# Mutating a nanobody against a Comamonas peptidylprolyl isomerase

The target is a peptidylprolyl isomerase from Comamonas.

Target sequence: MDINEHCVVALTWVLQDTLGEELDVLHEPAEFLVGGDDLLARIEQALQGHGPGAELALHLEPEEAFGDYDEKLLFLEPRAAFAPGIEEGMLIEAASLPADLATRLPAEHLYTVAQIYPEHVVLDGNHPLAGMALRIRLKVHAVRAASAEETERRSAGTGFFKLQD

Starting nanobody, numbered sequentially along the chain: EVQLVESGGGLVQAGGSLRLSCAASGFTIRRGIMTWYRQAPGKEREWVAAINGRGDILYADSVKGRFTISRDNSKNTVYLQMNSLKPEDTAVYYCNVLIREAAGEYRDYWGQGTQVTVSS

Backbone model:
Amino acid sequence: MDINEHCVVALTWVLQDTLGEELDVLHEPAEFLVGGDDLLARIEQALQGHGPGAELALHLEPEEAFGDYDEKLLFLEPRAAFAPGIEEGMLIEAASLPADLATRLPAEHLYTVAQIYPEHVVLDGNHPLAGMALRIRLKVHAVRAASAEETERRSAGTGFFKLQD
Amino acid sequence: EVQLVESGGGLVQAGGSLRLSCAASGFTIRRGIMTWYRQAPGKEREWVAAINGRGDILYADSVKGRFTISRDNSKNTVYLQMNSLKPEDTAVYYCNVLIREAAGEYRDYWGQGTQVTVSS
Repeated sequence: MDINEHCVVALTWVLQDTLGEELDVLHEPAEFLVGGDDLLARIEQALQGHGPGAELALHLEPEEAFGDYDEKLLFLEPRAAFAPGIEEGMLIEAASLPADLATRLPAEHLYTVAQIYPEHVVLDGNHPLAGMALRIRLKVHAVRAASAEETERRSAGTGFFKLQD
Repeated sequence: EVQLVESGGGLVQAGGSLRLSCAASGFTIRRGIMTWYRQAPGKEREWVAAINGRGDILYADSVKGRFTISRDNSKNTVYLQMNSLKPEDTAVYYCNVLIREAAGEYRDYWGQGTQVTVSS
């Protein structure tokens, strides 16, 4: 079956920066809805018309991937607002921020604790790969028709591909 | 190469004013958090004021109402206007920037400092 806007595709991939550093590897096939919310638009476009066994290599500019780095998502907050146990590199969901911050900072972002200083904490609401051009090699393992449920919820259940540190 | 150069320090009488400058090169100041720190002899370095890419500002309680941090993006420079200076403000003042260099990688850069001396 050739890939179209009503398909679920099983993919593996290697995601790299422009210097060849591996940023994420999906080793085992996972399912993604084409035409929903599971994949970057540029990846969906490249997949059109391909089938099982296809191997693709793409270069993604930041605007085709996770966007430009937005310095407006770099927040400076008093240290006293945070529990003593926070650590640099920690990821905090917006809803899990201290209550005052949760109402002021953009919802729908994961926040990285970028740095901890004696008097303040720096939070970064950017996607970890924002501002980066990326290279991805992906392989199509299977293609099936999407169910009505998957189409309605706009996902095969795996969601947005994830970064691993 | 990221570099920060402070200037504008000097000797001033109590109640006087000074304006410090921090000229940056190797990055655009809007893309980091710019911070002023100070260190008096025999004391730990303490933060004074910071400004982020949005223009949000935070001050230490000891300087609030007397010091103003600002920036000029066209000159790639951060300023610290210090008014109503006290002998307790005597210190070496340092400029700092926090920059994201890669995914999950943040790094501080420091200037060499400028001396401020407030005589009574």

Every structure here is computed, and every effect comes from comparing predicted complexes rather than from measurement.

## G53K

Q: Relative to the starting design, is the G53K variant predicted to bind more tightly or more loosely?

A: Far more loosely. G53, in the nanobody's CDR2, only grazes target E71, and with lysine there the complex cannot be modelled reliably. The loop may need glycine's small size or backbone freedom. The starting sequence remains the working design.

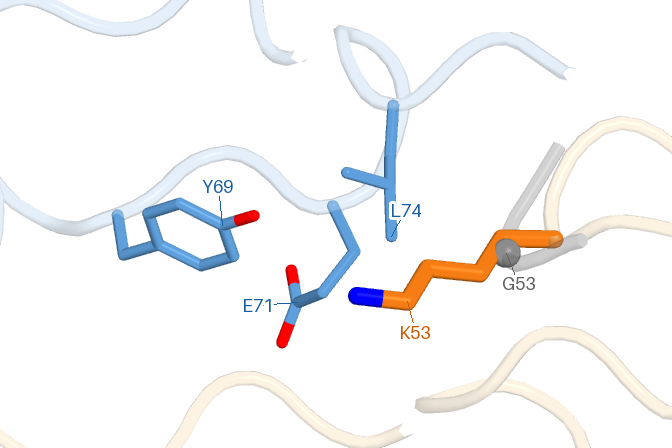
G53K near target Y69, E71 and L74, with the old residue in gray, the new in orange and the target's in blue. Here and below, any dashes link polar atoms that lie close in one sampled model; some don't hold up in repeat predictions, and the text doesn't count them.

## Y106K

Q: What happens to predicted binding if we go with Y106K?

A: It gets much weaker. Y106, in CDR3, lies against target A114 and D124 and hydrogen-bonds to D124. Lysine could in principle pair with that aspartate, yet no dependable complex emerges, suggesting that charge cannot replace the ring and hydroxyl. Y106 stays.

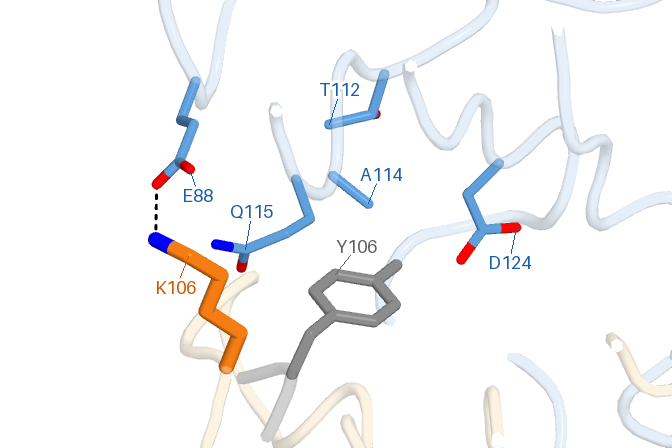
Y106K with target T112, A114, Q115 and D124.

## R30H

Q: Could you tell me whether R30H tends to improve or spoil modelled binding?

A: It seems to do neither. R30, in CDR1, forms a salt bridge with target E71. Histidine keeps the contact but loses the bridge, so that charge pair appears to contribute little. The mutation is not adopted.

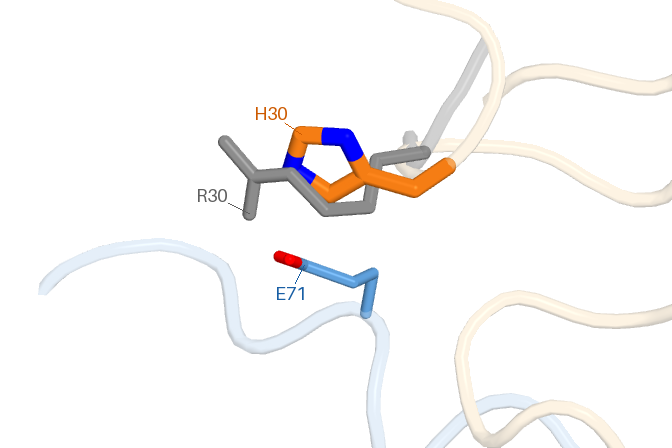
R30H beside target E71.

## E101D

Q: True or false: E101D strengthens predicted binding.

A: True, it improves. Neither glutamate nor the shorter aspartate at this CDR3 position makes steady contact with the target, so local contacts do not explain the gain. Elsewhere, nanobody L58 now reaches target P78, perhaps reflecting a small shift in how the binder sits. This variant becomes the working design.

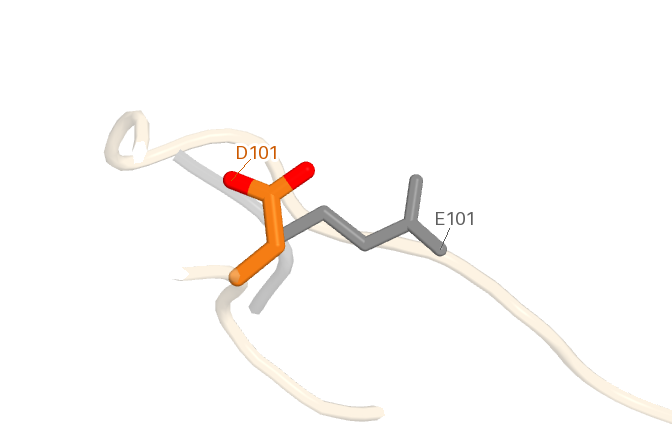
E101D, with no target residue close enough to be drawn.

## I33V/A103S

Q: Could I33V/A103S cost the binder some of its predicted grip?

A: No, the grip stays about as before. In CDR1, valine meets the same hydrophobic patch as isoleucine: target L74, L76 and V122. In CDR3, serine at 103 only brushes target D17 and M132, as alanine does. Both conservative swaps seem tolerated, and neither is kept.

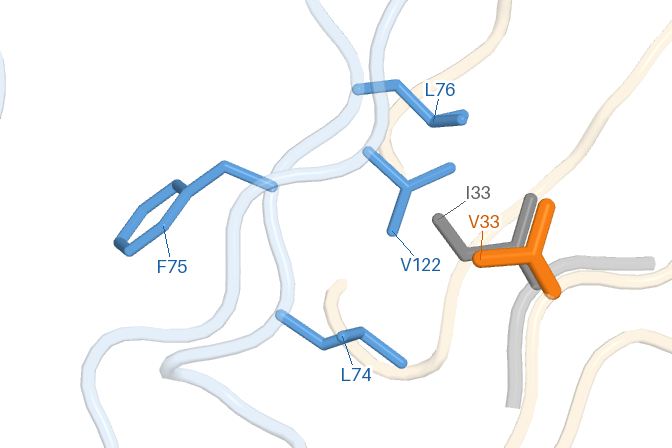
I33V against target L74, F75, L76 and V122.

## R30G/A103Y

Q: Does R30G/A103Y represent an improvement in computed binding?

A: Yes, an improvement. In the working design, R30 has only marginal contact with target E71, and so does the glycine replacing it. Tyrosine at 103 rests against target D17 and L19, offering a broad surface where alanine scarcely reaches. Nanobody L58 also picks up target E77. The ring is a plausible source of the gain, but it is not tested alone. Both mutations are carried forward.

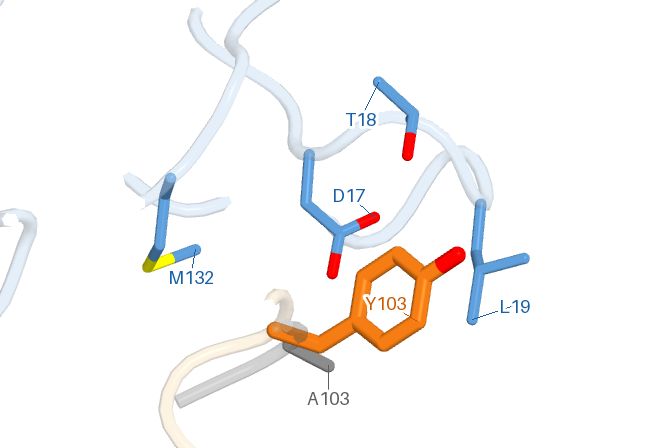
A103Y with target D17, T18, L19 and M132.

## G30R/R54M/E105R/D108E

Q: Relative to the working design, is G30R/R54M/E105R/D108E expected to be a tighter or a looser binder?

A: Tighter. The restored R30 still only skims target E71. In CDR2, methionine at 54 keeps arginine's contacts with target K72 and F75, and its uncharged, oily side chain may suit a lysine and an aromatic ring better.

In CDR3, R105 lightly touches target L19, where glutamate has no steady contact. E108 retains aspartate's hydrogen bond to target Y117 and, being longer, also leans against that residue. The credit cannot be divided, and all four mutations join the working design.

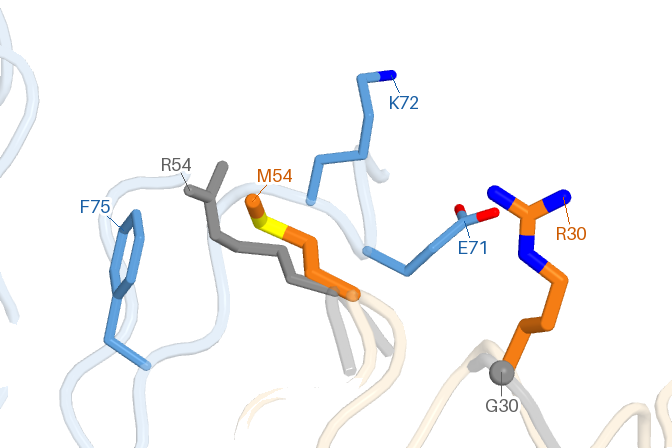
R54M and G30R near target E71, K72 and F75.

## R31F/G104M

Q: What does R31F/G104M do to modelled binding?

A: It weakens it greatly, leaving no trustworthy placement on the target. R31, in CDR1, makes only glancing contact with target Y69, E71 and L74, as G104, in CDR3, does with target M132. Such light contacts do not explain the loss. Methionine may crowd or reshape CDR3, but either mutation could be responsible. Both are dropped.

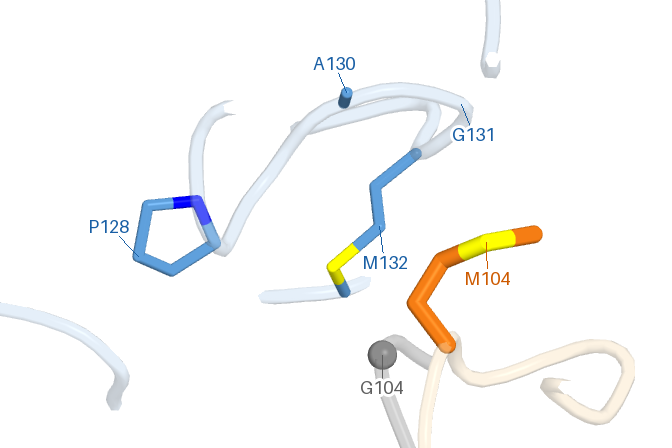
G104M near target P128, A130, G131 and M132.

## R30P

Q: Would you expect R30P to help or hurt binding?

A: Neither, according to the prediction. Proline, like arginine, sits at the fringe of target E71. Together with the histidine result, this suggests that nanobody position 30 needs no particular charge and even tolerates a constrained backbone. The working design keeps R30.

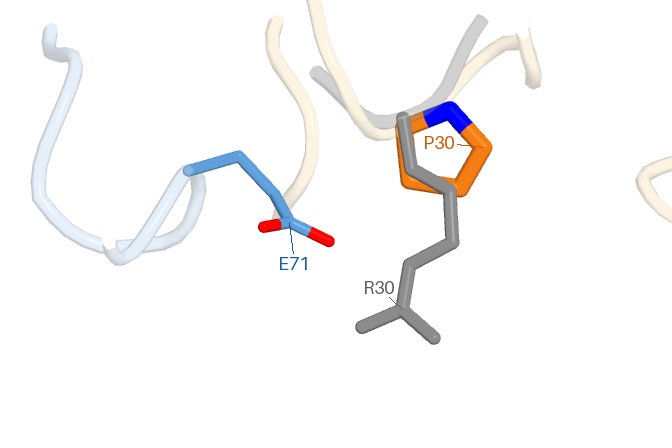
R30P beside target E71.

## L58T

Q: True or false: L58T makes the computed binding stronger.

A: False; it gets weaker. L58, in CDR2, spans target L76, E77 and P78, whereas threonine reaches only L76. The shorter, more polar side chain probably covers too little of this strand, whose leucine and proline suit a hydrophobic partner. L58 is retained.

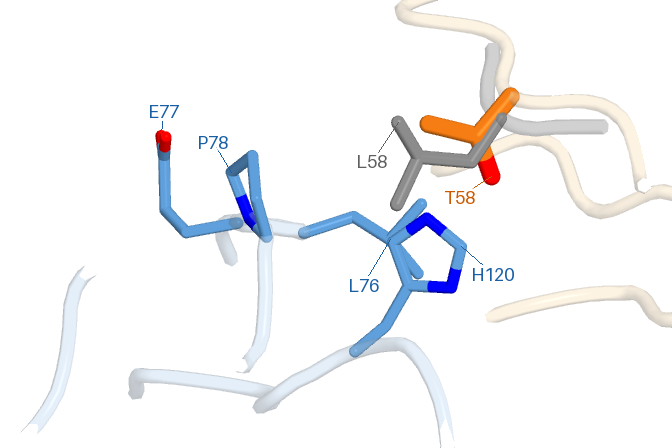
L58T with target L76, E77, P78 and H120.

## I51V

Q: Might I51V loosen the nanobody's modelled hold on the target?

A: No, the hold is essentially unchanged. Both isoleucine and valine at this CDR2 position make only faint contact with target L76, so trimming a carbon presumably removes little from the interface. The working design keeps I51.

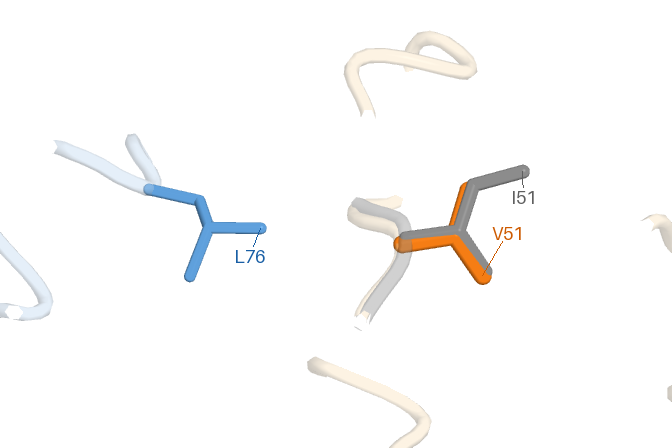
I51V near target L76.

## G32N

Q: Is G32N a step forward in predicted binding?

A: No, a large regression. G32, in CDR1, just brushes target L74, and asparagine has no steady target contact. Nanobody R31 gains a salt bridge with target E71, while nanobody L58 loses touch with target E77. These changes suggest that replacing glycine disturbs the loop and the binder's seating, at a cost the new bridge does not repay. G32 stays.

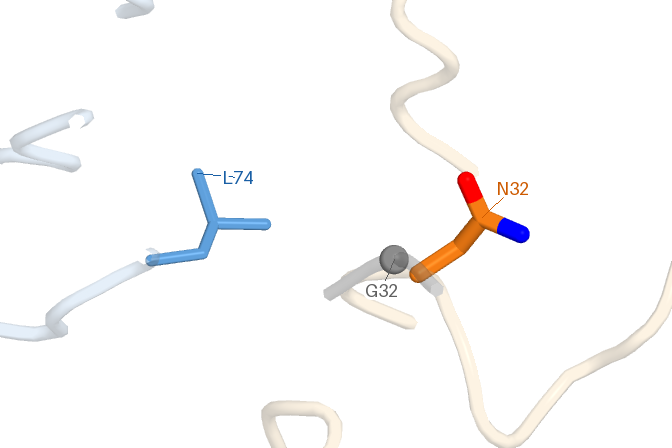
G32N near target L74.

## R31K/R100L/Y103V/E108F

Q: Is R31K/R100L/Y103V/E108F modelled as a tighter or a looser binder than the working design?

A: Much looser, with no convincing binding mode. R100, in CDR3, lies against target Y69, forms a salt bridge with target D124 and hydrogen-bonds to the target backbone at H127 and A130. Leucine's side chain can make none of those polar links.

Valine at 103 removes the ring that meets target D17 and L19, and phenylalanine at 108 cannot keep the hydrogen bond to target Y117. R31K is a milder swap at a lightly engaged position. No single cause is isolated, and nothing is kept.

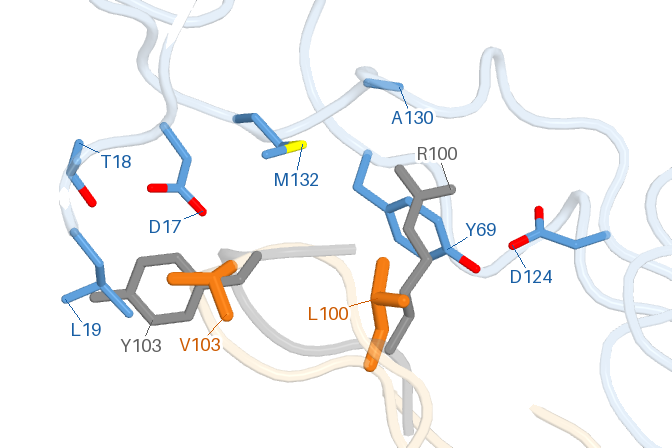
R100L and Y103V among target D17, L19, Y69, D124, A130 and M132.

## R31I/N52V/L58F/R100M

Q: How does predicted binding respond to R31I/N52V/L58F/R100M?

A: It falls sharply, and the nanobody's position becomes uncertain. N52, in CDR2, hydrogen-bonds to the backbone of target L74, which valine's side chain cannot do. Methionine at 100 has much of arginine's length but lacks its charge and hydrogen-bond donors. Phenylalanine at 58 adds bulk by target L76 to P78, and isoleucine at 31 alters a peripheral contact. Lost polar bonds are a likely cause, though none is tested separately. The variant is set aside.

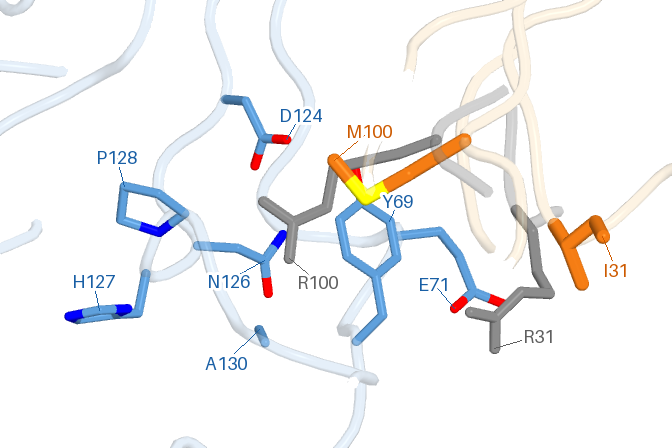
R100M and R31I with target Y69, E71, D124, H127 and A130.

## L58M/L98Y/Y103R/G104F

Q: Could you say whether L58M/L98Y/Y103R/G104F tends to improve or spoil computed binding?

A: It spoils it badly, and no reliable complex is found. L98, in CDR3, fits against target Q115 and V122, where tyrosine may be too large. Phenylalanine at 104 puts a ring in place of a glycine next to target M132. Arginine at 103 gives up the aromatic contact with target D17 and L19, and methionine at 58 changes the shape facing target L76 to P78. Crowding is plausible, but its source is unresolved. The working design is unchanged.

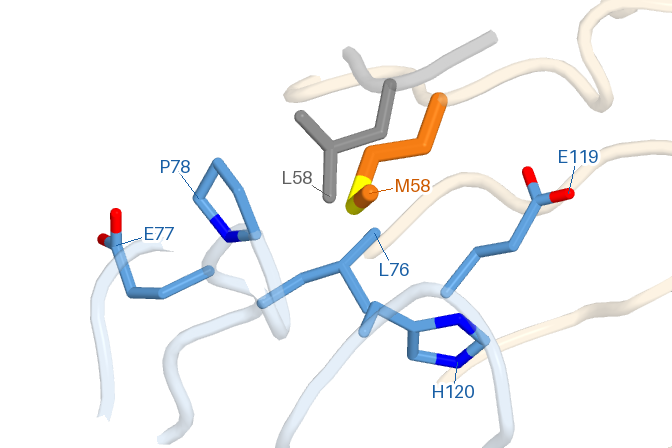
L58M near target L76, E77, P78 and H120.

## R100I/R105M

Q: True or false: R100I/R105M is predicted to strengthen binding.

A: False; predicted binding is far weaker, again without a credible complex. R105 has only a fleeting contact with target L19, whereas isoleucine at 100 forfeits arginine's links to target D124 and the backbone of H127 and A130. That makes R100I the likelier cause, consistent with the other variants lacking R100, although none changes it alone. Neither mutation is kept.

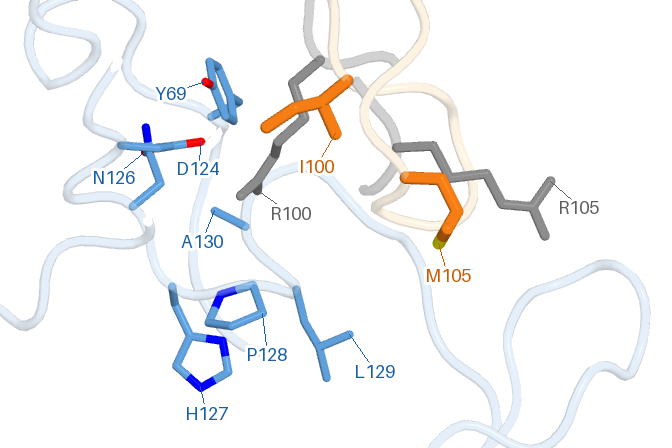
R100I and R105M with target Y69, D124, H127, P128 and A130.

## What the predictions favor

The best design carries R54M/E101D/A103Y/E105R/D108E. It is predicted to bind far better than the start, with a confidently modelled interface.

Final sequence: EVQLVESGGGLVQAGGSLRLSCAASGFTIRRGIMTWYRQAPGKEREWVAAINGMGDILYADSVKGRFTISRDNSKNTVYLQMNSLKPEDTAVYYCNVLIRDAYGRYREYWGQGTQVTVSS

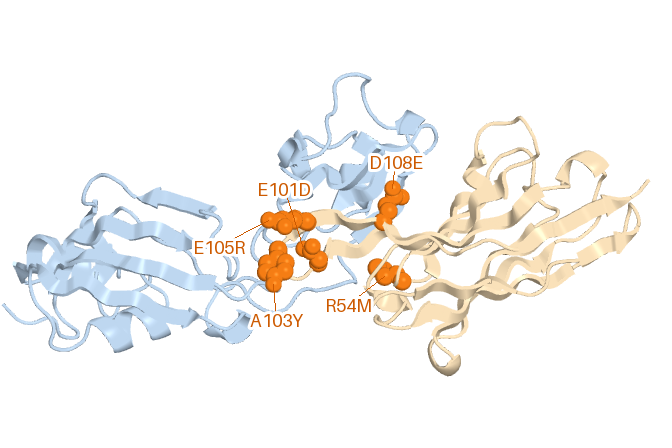
The final complex, with the target in pale blue, the nanobody in pale orange and side chains that differ from the start as orange spheres.

The predictions favor aliphatic side chains over the target's hydrophobic strand residues: nanobody I33 on L74 and V122, A50 on L76, L58 along L76 to P78, and L98 on Q115 and V122. Nanobody M54 adds contact with target K72 and F75, and framework W47 with target E119 and H120.

Around these, the target appears to want well-placed polar and aromatic groups. Nanobody R100 engages target D124 and the nearby loop backbone, Y106 also bonds to D124, N52 bonds to the backbone of target L74, and E108 to target Y117. A tyrosine at nanobody position 103 covers target D17 and L19. Of these, only Y106 is tested alone.

Nanobody position 30 is permissive, and valine is tolerated at 33 and 51. The predictions argue against lysine at 106, a short polar residue at 58, and replacing the glycines at 32 and 53, however little they touch the target. On evidence from combined mutations only, they also disfavor hydrophobic replacements for R100 and bulky ones for G104.